# Fitting a nanobody to a replication protein O domain

A surface that mixes oily side chains with charged ones poses a chemical problem: a binder must cover the former without leaving the latter buried and unpaired. Here that surface belonged to a Methylobacter protein containing a bacteriophage lambda replication protein O N-terminal domain, and the binder was a nanobody. Every structure and outcome below was computed, and none was measured at the bench.

Target sequence: MAKLKFKVSGGVIVQPLSMIDSLAYKHLSAKSVKLMSLMQRHWREDKAIDYGITQTTRSMKCSRSTASALFTELMELGFIALVDEADFYANKARSWRLTFRPFLNQEPTHEWKSWAPKN

Starting nanobody: EVQLVESGGGLVQPGGSLRLSCVGSGRGADFAAMGWYRQAPGQEPEFLARIFRSGNEYYADSVKGRFTISRDLAKSTVYLQMDYLKPEDTAVYYCNAIDRDDFRRAWGQGTQVTVSS

The two are predicted to dock like this:
Amino acid sequence: MAKLKFKVSGGVIVQPLSMIDSLAYKHLSAKSVKLMSLMQRHWREDKAIDYGITQTTRSMKCSRSTASALFTELMELGFIALVDEADFYANKARSWRLTFRPFLNQEPTHEWKSWAPKN
Amino acid sequence: EVQLVESGGGLVQPGGSLRLSCVGSGRGADFAAMGWYRQAPGQEPEFLARIFRSGNEYYADSVKGRFTISRDLAKSTVYLQMDYLKPEDTAVYYCNAIDRDDFRRAWGQGTQVTVSS
């Protein structure tokens, strides 16, 4: 089966359709979806994403408070998770993994599957 | 700056219950989330539960249905109710909080839980 029906340069981002159809994804704000796309362009299997609040304020032209809320939304709904170990000692910006993509020989955790809205 | 202090650990028989508490103090107790991890000797740390400011709760599969996370925002306190304890639950239990402003983690010193007959 062909992977793509058209040729692209520069690569693609890949999103599972089951994720797009999920309650968690449908609950995301539009700005959170945009931030997630900007983070996905930096995805690598062997490296955490070091996209932070300052970078987000620039790329999305928003306040630091807004950027913080967007990362929190993505984390709460289960699409990103903090990488605990390597970046703490380097005193770098916080680093993230995508929960729907592989990372450092780990399968996706798919935390967004267990999210449900609270009334 | 922020200090997290766990309490409520101890020795309990299999099938018993314990309730852990974690009190946050110091500057800026404004967290995106608080949660619990554990580590047995020679093992990797294991995520157990997390509660967000919204009240949404998440549990690891290994403890779902037996452990319940809750909080008291006014006291900057998070709790872990642990029921139907098993010997494999023996570990040091750590409280964790995620700062809203930079997503750095704060950790407590840990409290020992031992499940043994």

Numbering runs sequentially along each chain, without an antibody scheme. Initially, the binder's CDR2 loop gathered around target E76, while CDR3 lay across target M75, F71, L82 and W96. Each step made replacements in the reference, meaning the best binder so far, and was compared with it.

## Step 1: positions 101 and 103

D to I at position 101 and F to I at position 103, both in CDR3, scored level with the reference. The smaller I103 kept target S68, F71 and W96 but lost I53, T72, M75 and R94, while position 101 stayed peripheral. New contacts, including a salt bridge from binder D102 to target R64, may have compensated. Neither replacement was kept.

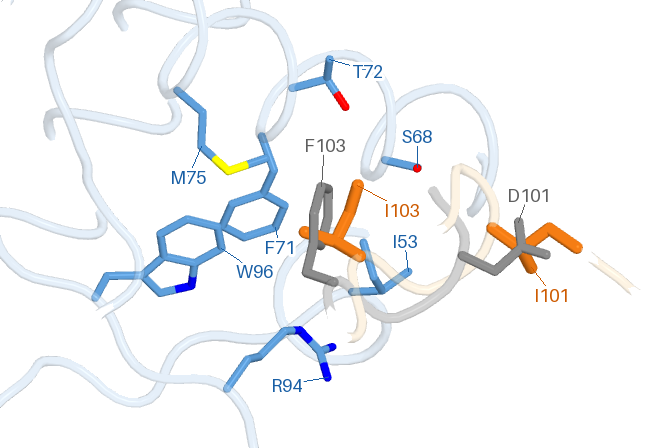
F to I at 103 and D to I at 101 near target F71, M75 and W96, with old side chains gray, new ones orange and target residues blue. In every panel, a dashed line is a polar contact in that particular model; the text counts only contacts that most of the models share.

## Step 2: positions 52 and 105

F to L at position 52 (CDR2) with R to H at position 105 (CDR3) was predicted to impair binding severely. F52 had rested on target M75 and E76, and R105 had paired with target D84. Leucine is smaller and histidine mostly uncharged, but the variant had no reliable placement, and blame could not be divided.

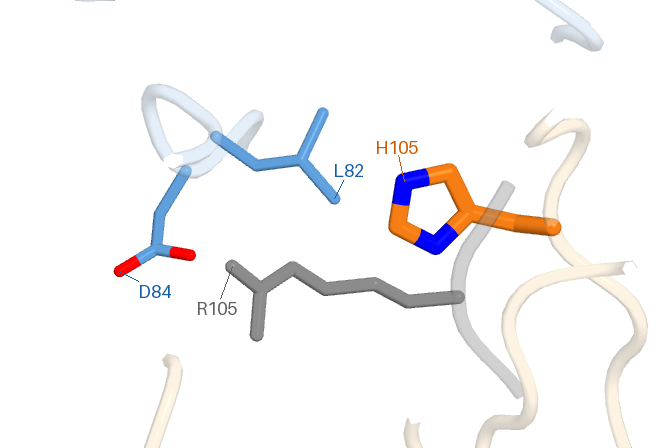
R to H at 105, with target L82 and D84.

## Step 3: position 54

S to G at position 54 in CDR2 left predicted binding about the same. Serine's hydrogen bond to target E76 gave way to backbone bonds from binder residues 54 to 56, suggesting that the loop itself could satisfy the glutamate. S54 stayed.

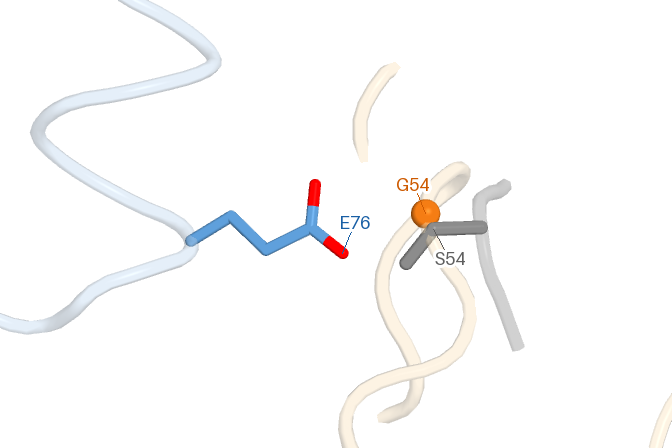
S to G at 54, beside target E76.

## Step 4: positions 54 and 105

S to N at position 54 plus R to K at position 105 scored below the reference. K105 preserved the salt bridge to target D84, but N54 only leaned on target E76 without hydrogen bonding, and binder N56 lost its contact there. Poorer pairing of E76 was a plausible cause, though untested alone.

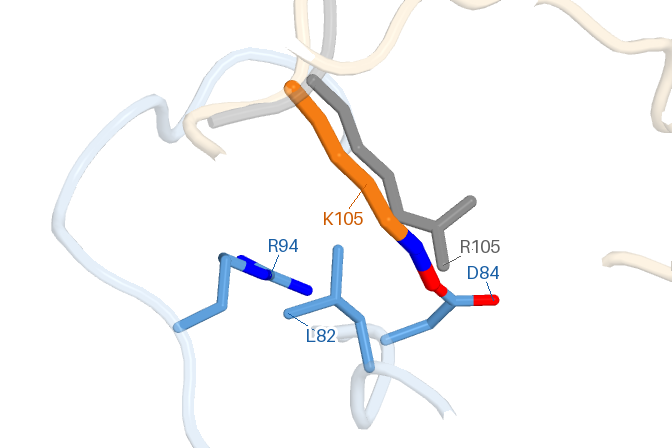
R to K at 105, among target L82, D84 and R94.

## Step 5: position 55

G to D at position 55 in CDR2 was expected neither to help nor to hurt. Both residues only grazed target K118, so the added charge found no salt bridge. It was dropped.

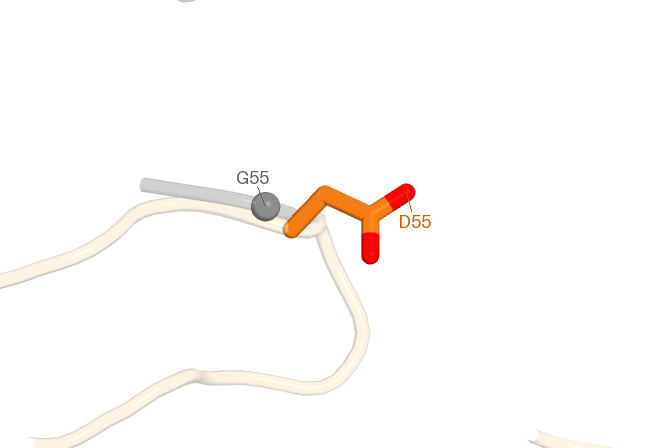
G to D at 55, with no target residue close enough to draw.

## Step 6: position 104

With R to W at position 104 in CDR3, predicted binding hardly moved. A hydrogen bond to target N91 was traded for packing on target K92, apparently an even exchange along this loop. R104 remained.

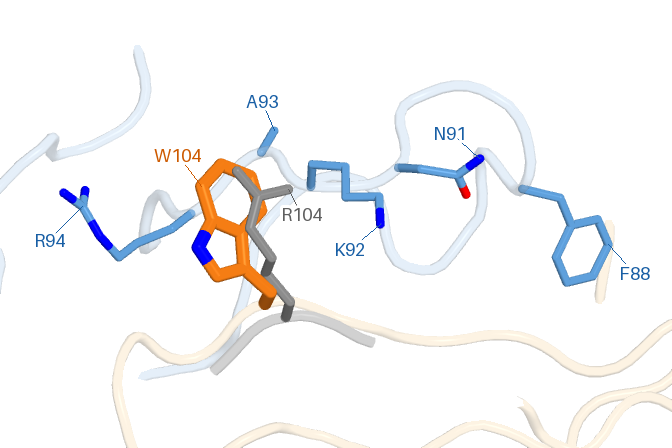
R to W at 104, near target N91 and K92.

## Step 7: position 58

Y to F at position 58 in CDR2 scored on a par with the reference. Removing the hydroxyl cost a hydrogen bond to the target's E76 backbone. Either that bond mattered little, or new contacts with target T72 and F88 offset it. Tyrosine stayed.

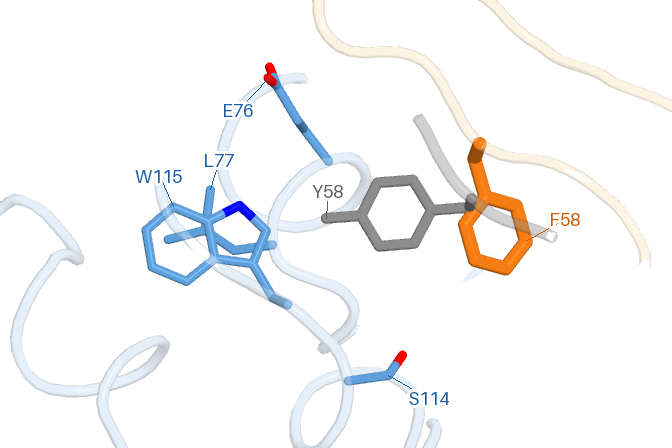
Y to F at 58, near target E76 and S114.

## Step 8: positions 56 and 102

N to I at position 56 (CDR2) and D to L at position 102 (CDR3) were together expected to hurt. I56 kept target E76 and reached K118, while position 102 still only brushed target R94. The contacts did not explain the decline.

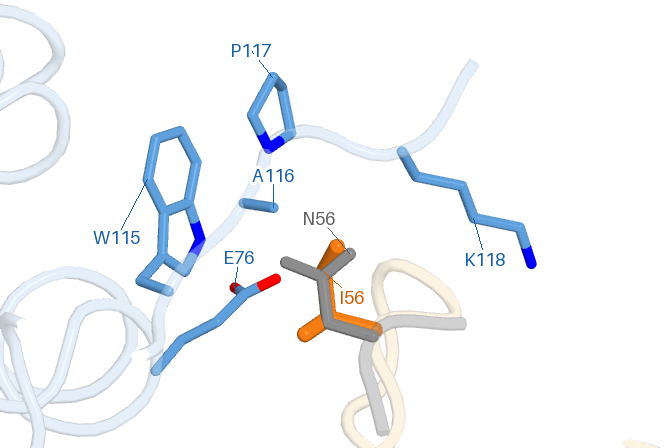
N to I at 56, with target E76, W115 and K118.

## Step 9: position 56

N to Y at position 56 was predicted to improve binding. Asparagine had packed against target E76 alone, whereas tyrosine also reached target W115, probably because its broad ring could span the two. Binder R104 also settled against target R94. This variant became the reference.

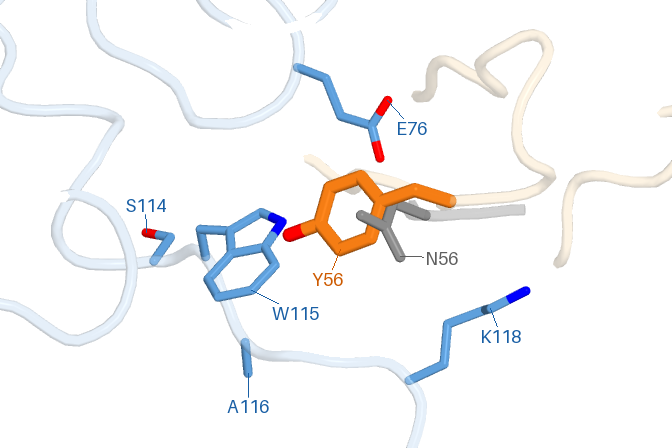
N to Y at 56, with target E76 and W115.

## Step 10: position 103

F to R at position 103 scored far below the reference. Phenylalanine had nestled among target I53, S68, F71, M75, L82 and W96, and arginine yielded no trustworthy complex. Burying a charge in that largely hydrophobic patch was likely too costly.

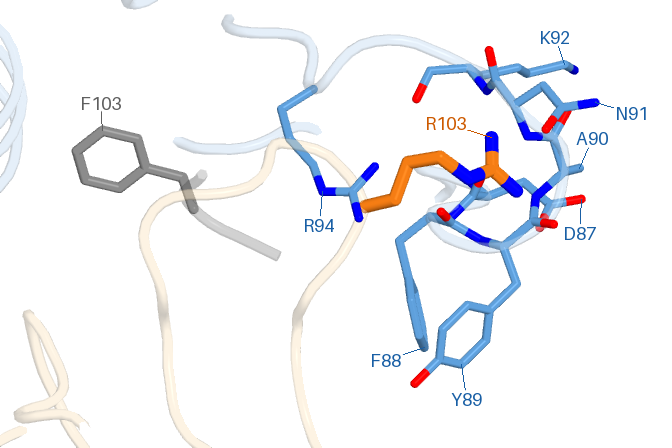
F to R at 103, overlaid on the earlier pose near target F88, K92 and R94.

## Step 11: position 32

A to V at position 32 in CDR1 was expected to help. Alanine had scarcely reached target T72 and M75, while valine packed against T72, seemingly filling a small gap. Binder R105 gained a hydrogen bond to the target's V83 backbone, and binder R104 left its like-charged neighbor, target R94. V32 joined Y56 in the reference.

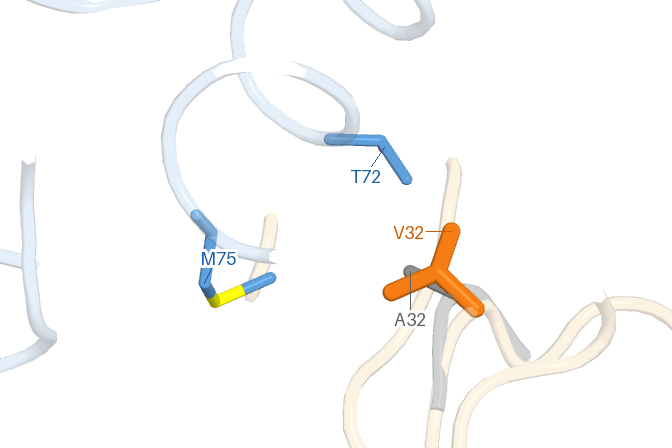
A to V at 32, facing target T72 and M75.

## Step 12: position 103

F to Q at position 103 was predicted to impair binding greatly. The ring's packing on target F71, M75 and W96 gave way to no dependable arrangement. Since glutamine is neutral, polarity alone seemed enough to spoil the fit, consistent with isoleucine being tolerated in step 1.

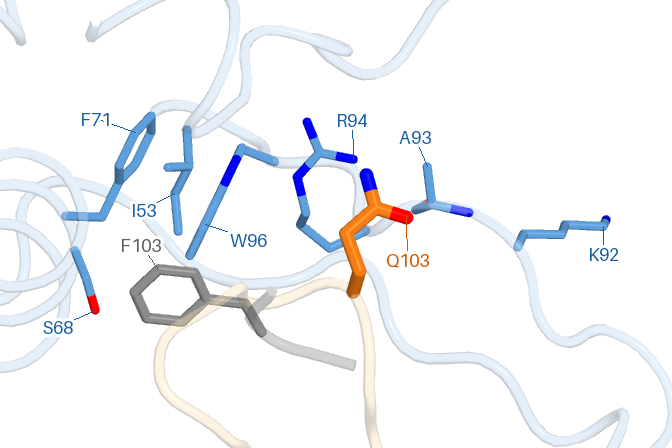
F to Q at 103, overlaid on the earlier pose near target F71 and W96.

## Step 13: positions 32 and 56

Combining V to F at position 32 with Y to N at position 56 scored far below the reference. V32 had touched target T72, and Y56 target E76 and W115; the variant could not be placed with confidence. Earlier designs had docked with N56, so crowding by F32 was a reasonable, unproven suspicion.

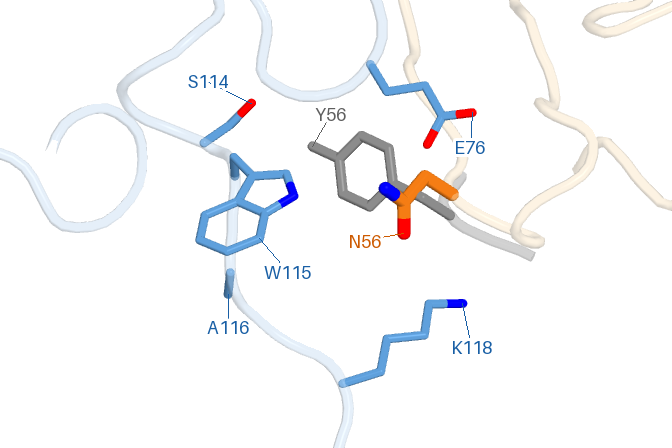
Y to N at 56, with target E76 and W115.

## Step 14: position 52

F to Y at position 52 was expected to hurt. The ring stayed on target M75 and E76 and gained a hydrogen bond to the M75 backbone. However, binder I98 lost target M75 and binder R105 lost its bond to target V83, so accommodating the hydroxyl may have disturbed CDR3.

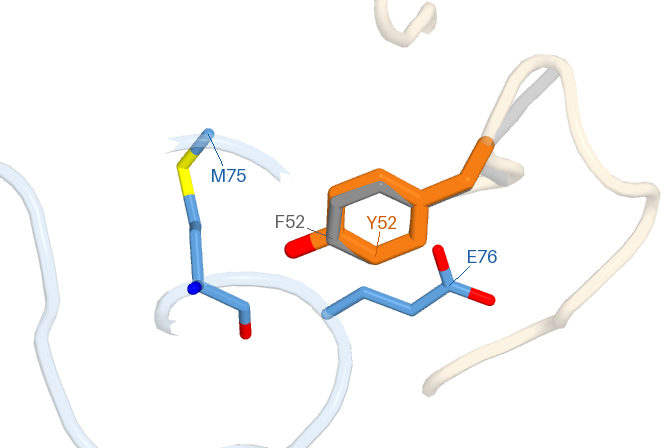
F to Y at 52, against target M75 and E76.

## Step 15: positions 58 and 99

Y to R at position 58, with D to L at position 99 in CDR3, scored above the reference. Tyrosine had been lying against target E111. Arginine, long and rich in donors, hydrogen bonded to target S114 and the backbones of E76 and E111. Position 99 had no lasting target contact before or after, which pointed toward R58 without excluding an indirect role for L99. Both were carried forward.

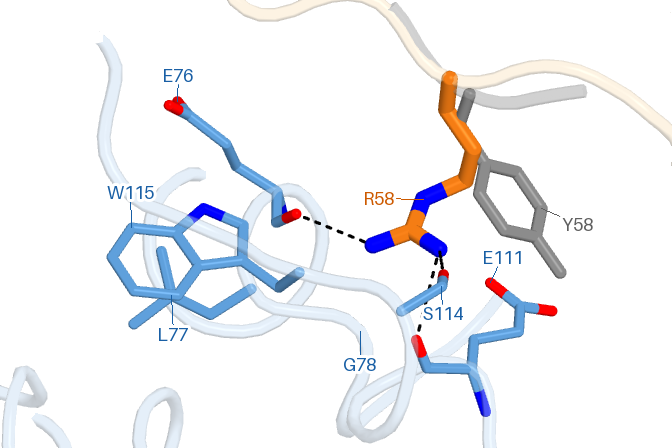
Y to R at 58, among target E76, E111 and S114.

## Step 16: positions 56 and 58

Y to N at position 56 and R to Y at position 58 were predicted to impair binding. Both restored residues hydrogen bonded to target E76, but contacts with target W115, E111 and S114 vanished. With L99 still present, this suggested that the wider reach of Y56 and R58 mattered as a pair.

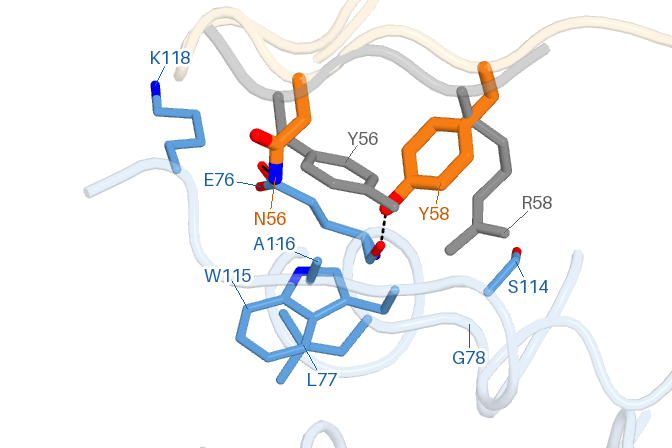
Y to N at 56 and R to Y at 58, near target E76, S114 and W115.

## Step 17: positions 58 and 98

R to M at position 58 alongside I to T at position 98 (CDR3) scored below the reference. Methionine could not supply arginine's hydrogen bonds, threonine gave up isoleucine's packing on target M75 and L82, and binder V32 slipped off target T72. Either replacement could have been responsible.

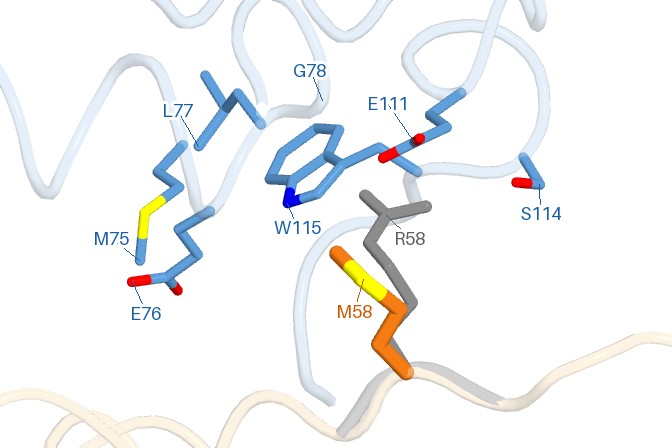
R to M at 58, near target E76, E111 and S114.

## Step 18: position 104

R to K at position 104 made no clear difference to predicted binding. Arginine had been skimming target K92, and lysine rested on target N91. As with tryptophan, this position seemed permissive, and R104 stayed.

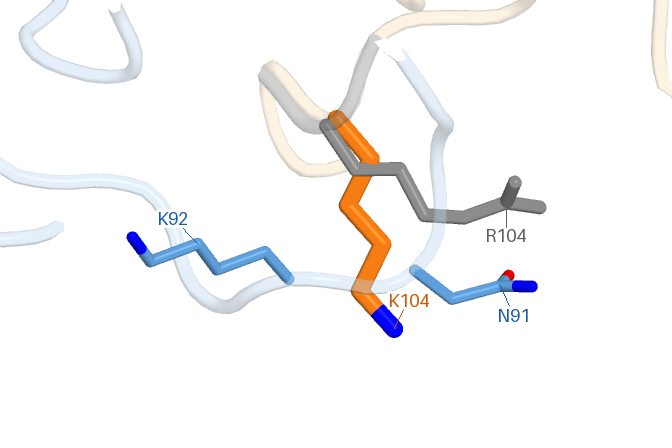
R to K at 104, beside target N91 and K92.

## Step 19: position 56

Y to H at position 56 roughly matched the reference's score. Histidine kept the packing on target E76 and W115, suggesting that a smaller aromatic ring could do the same job. Y56 was retained.

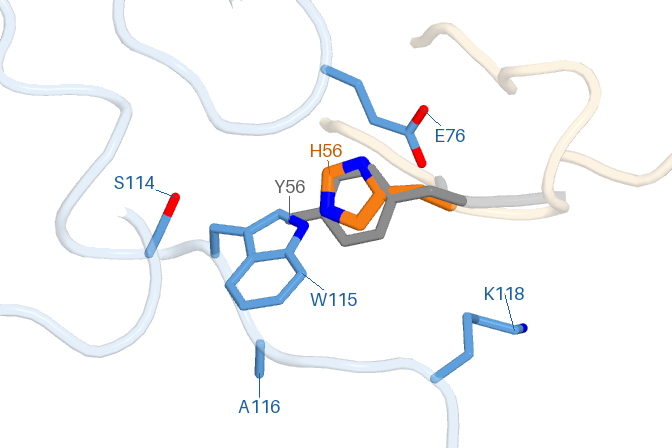
Y to H at 56, with target E76 and W115.

## What this target wants

The best design came from step 15 and carried V32, Y56, R58 and L99. It scored far above the starting nanobody, with a confidently predicted interface.

Final nanobody: EVQLVESGGGLVQPGGSLRLSCVGSGRGADFVAMGWYRQAPGQEPEFLARIFRSGYERYADSVKGRFTISRDLAKSTVYLQMDYLKPEDTAVYYCNAILRDDFRRAWGQGTQVTVSS

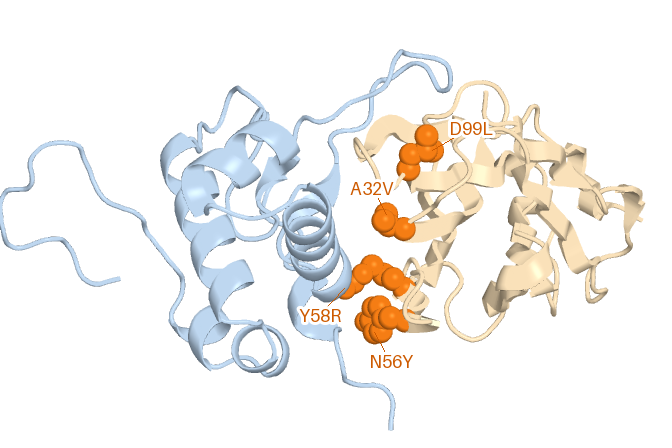
The final complex, with the target pale blue, the binder pale orange and side chains that differ from the start as orange spheres.

The predictions favored a hydrophobic core: binder F103 against target I53, F71, M75 and W96, flanked by binder F52 and I98 on M75. A modest nonpolar side chain, valine, suited position 32 beside target T72. Binder framework residues P45, Y94 and W107 also packed on target F88, but were never varied.

Around target E76, they favored hydrogen bonding from serine or a glycine backbone at 54, an aromatic ring at 56 reaching target W115, and arginine at 58 linking to target E111 and S114. Positions 55 and 104 tolerated the replacements tried.

They argued against polar or charged residues at 103 and an added hydroxyl at 52. Less certainly, because these replacements came in pairs, they disfavored a bulky ring at 32, asparagine at 54 and a smaller, polar residue at 98.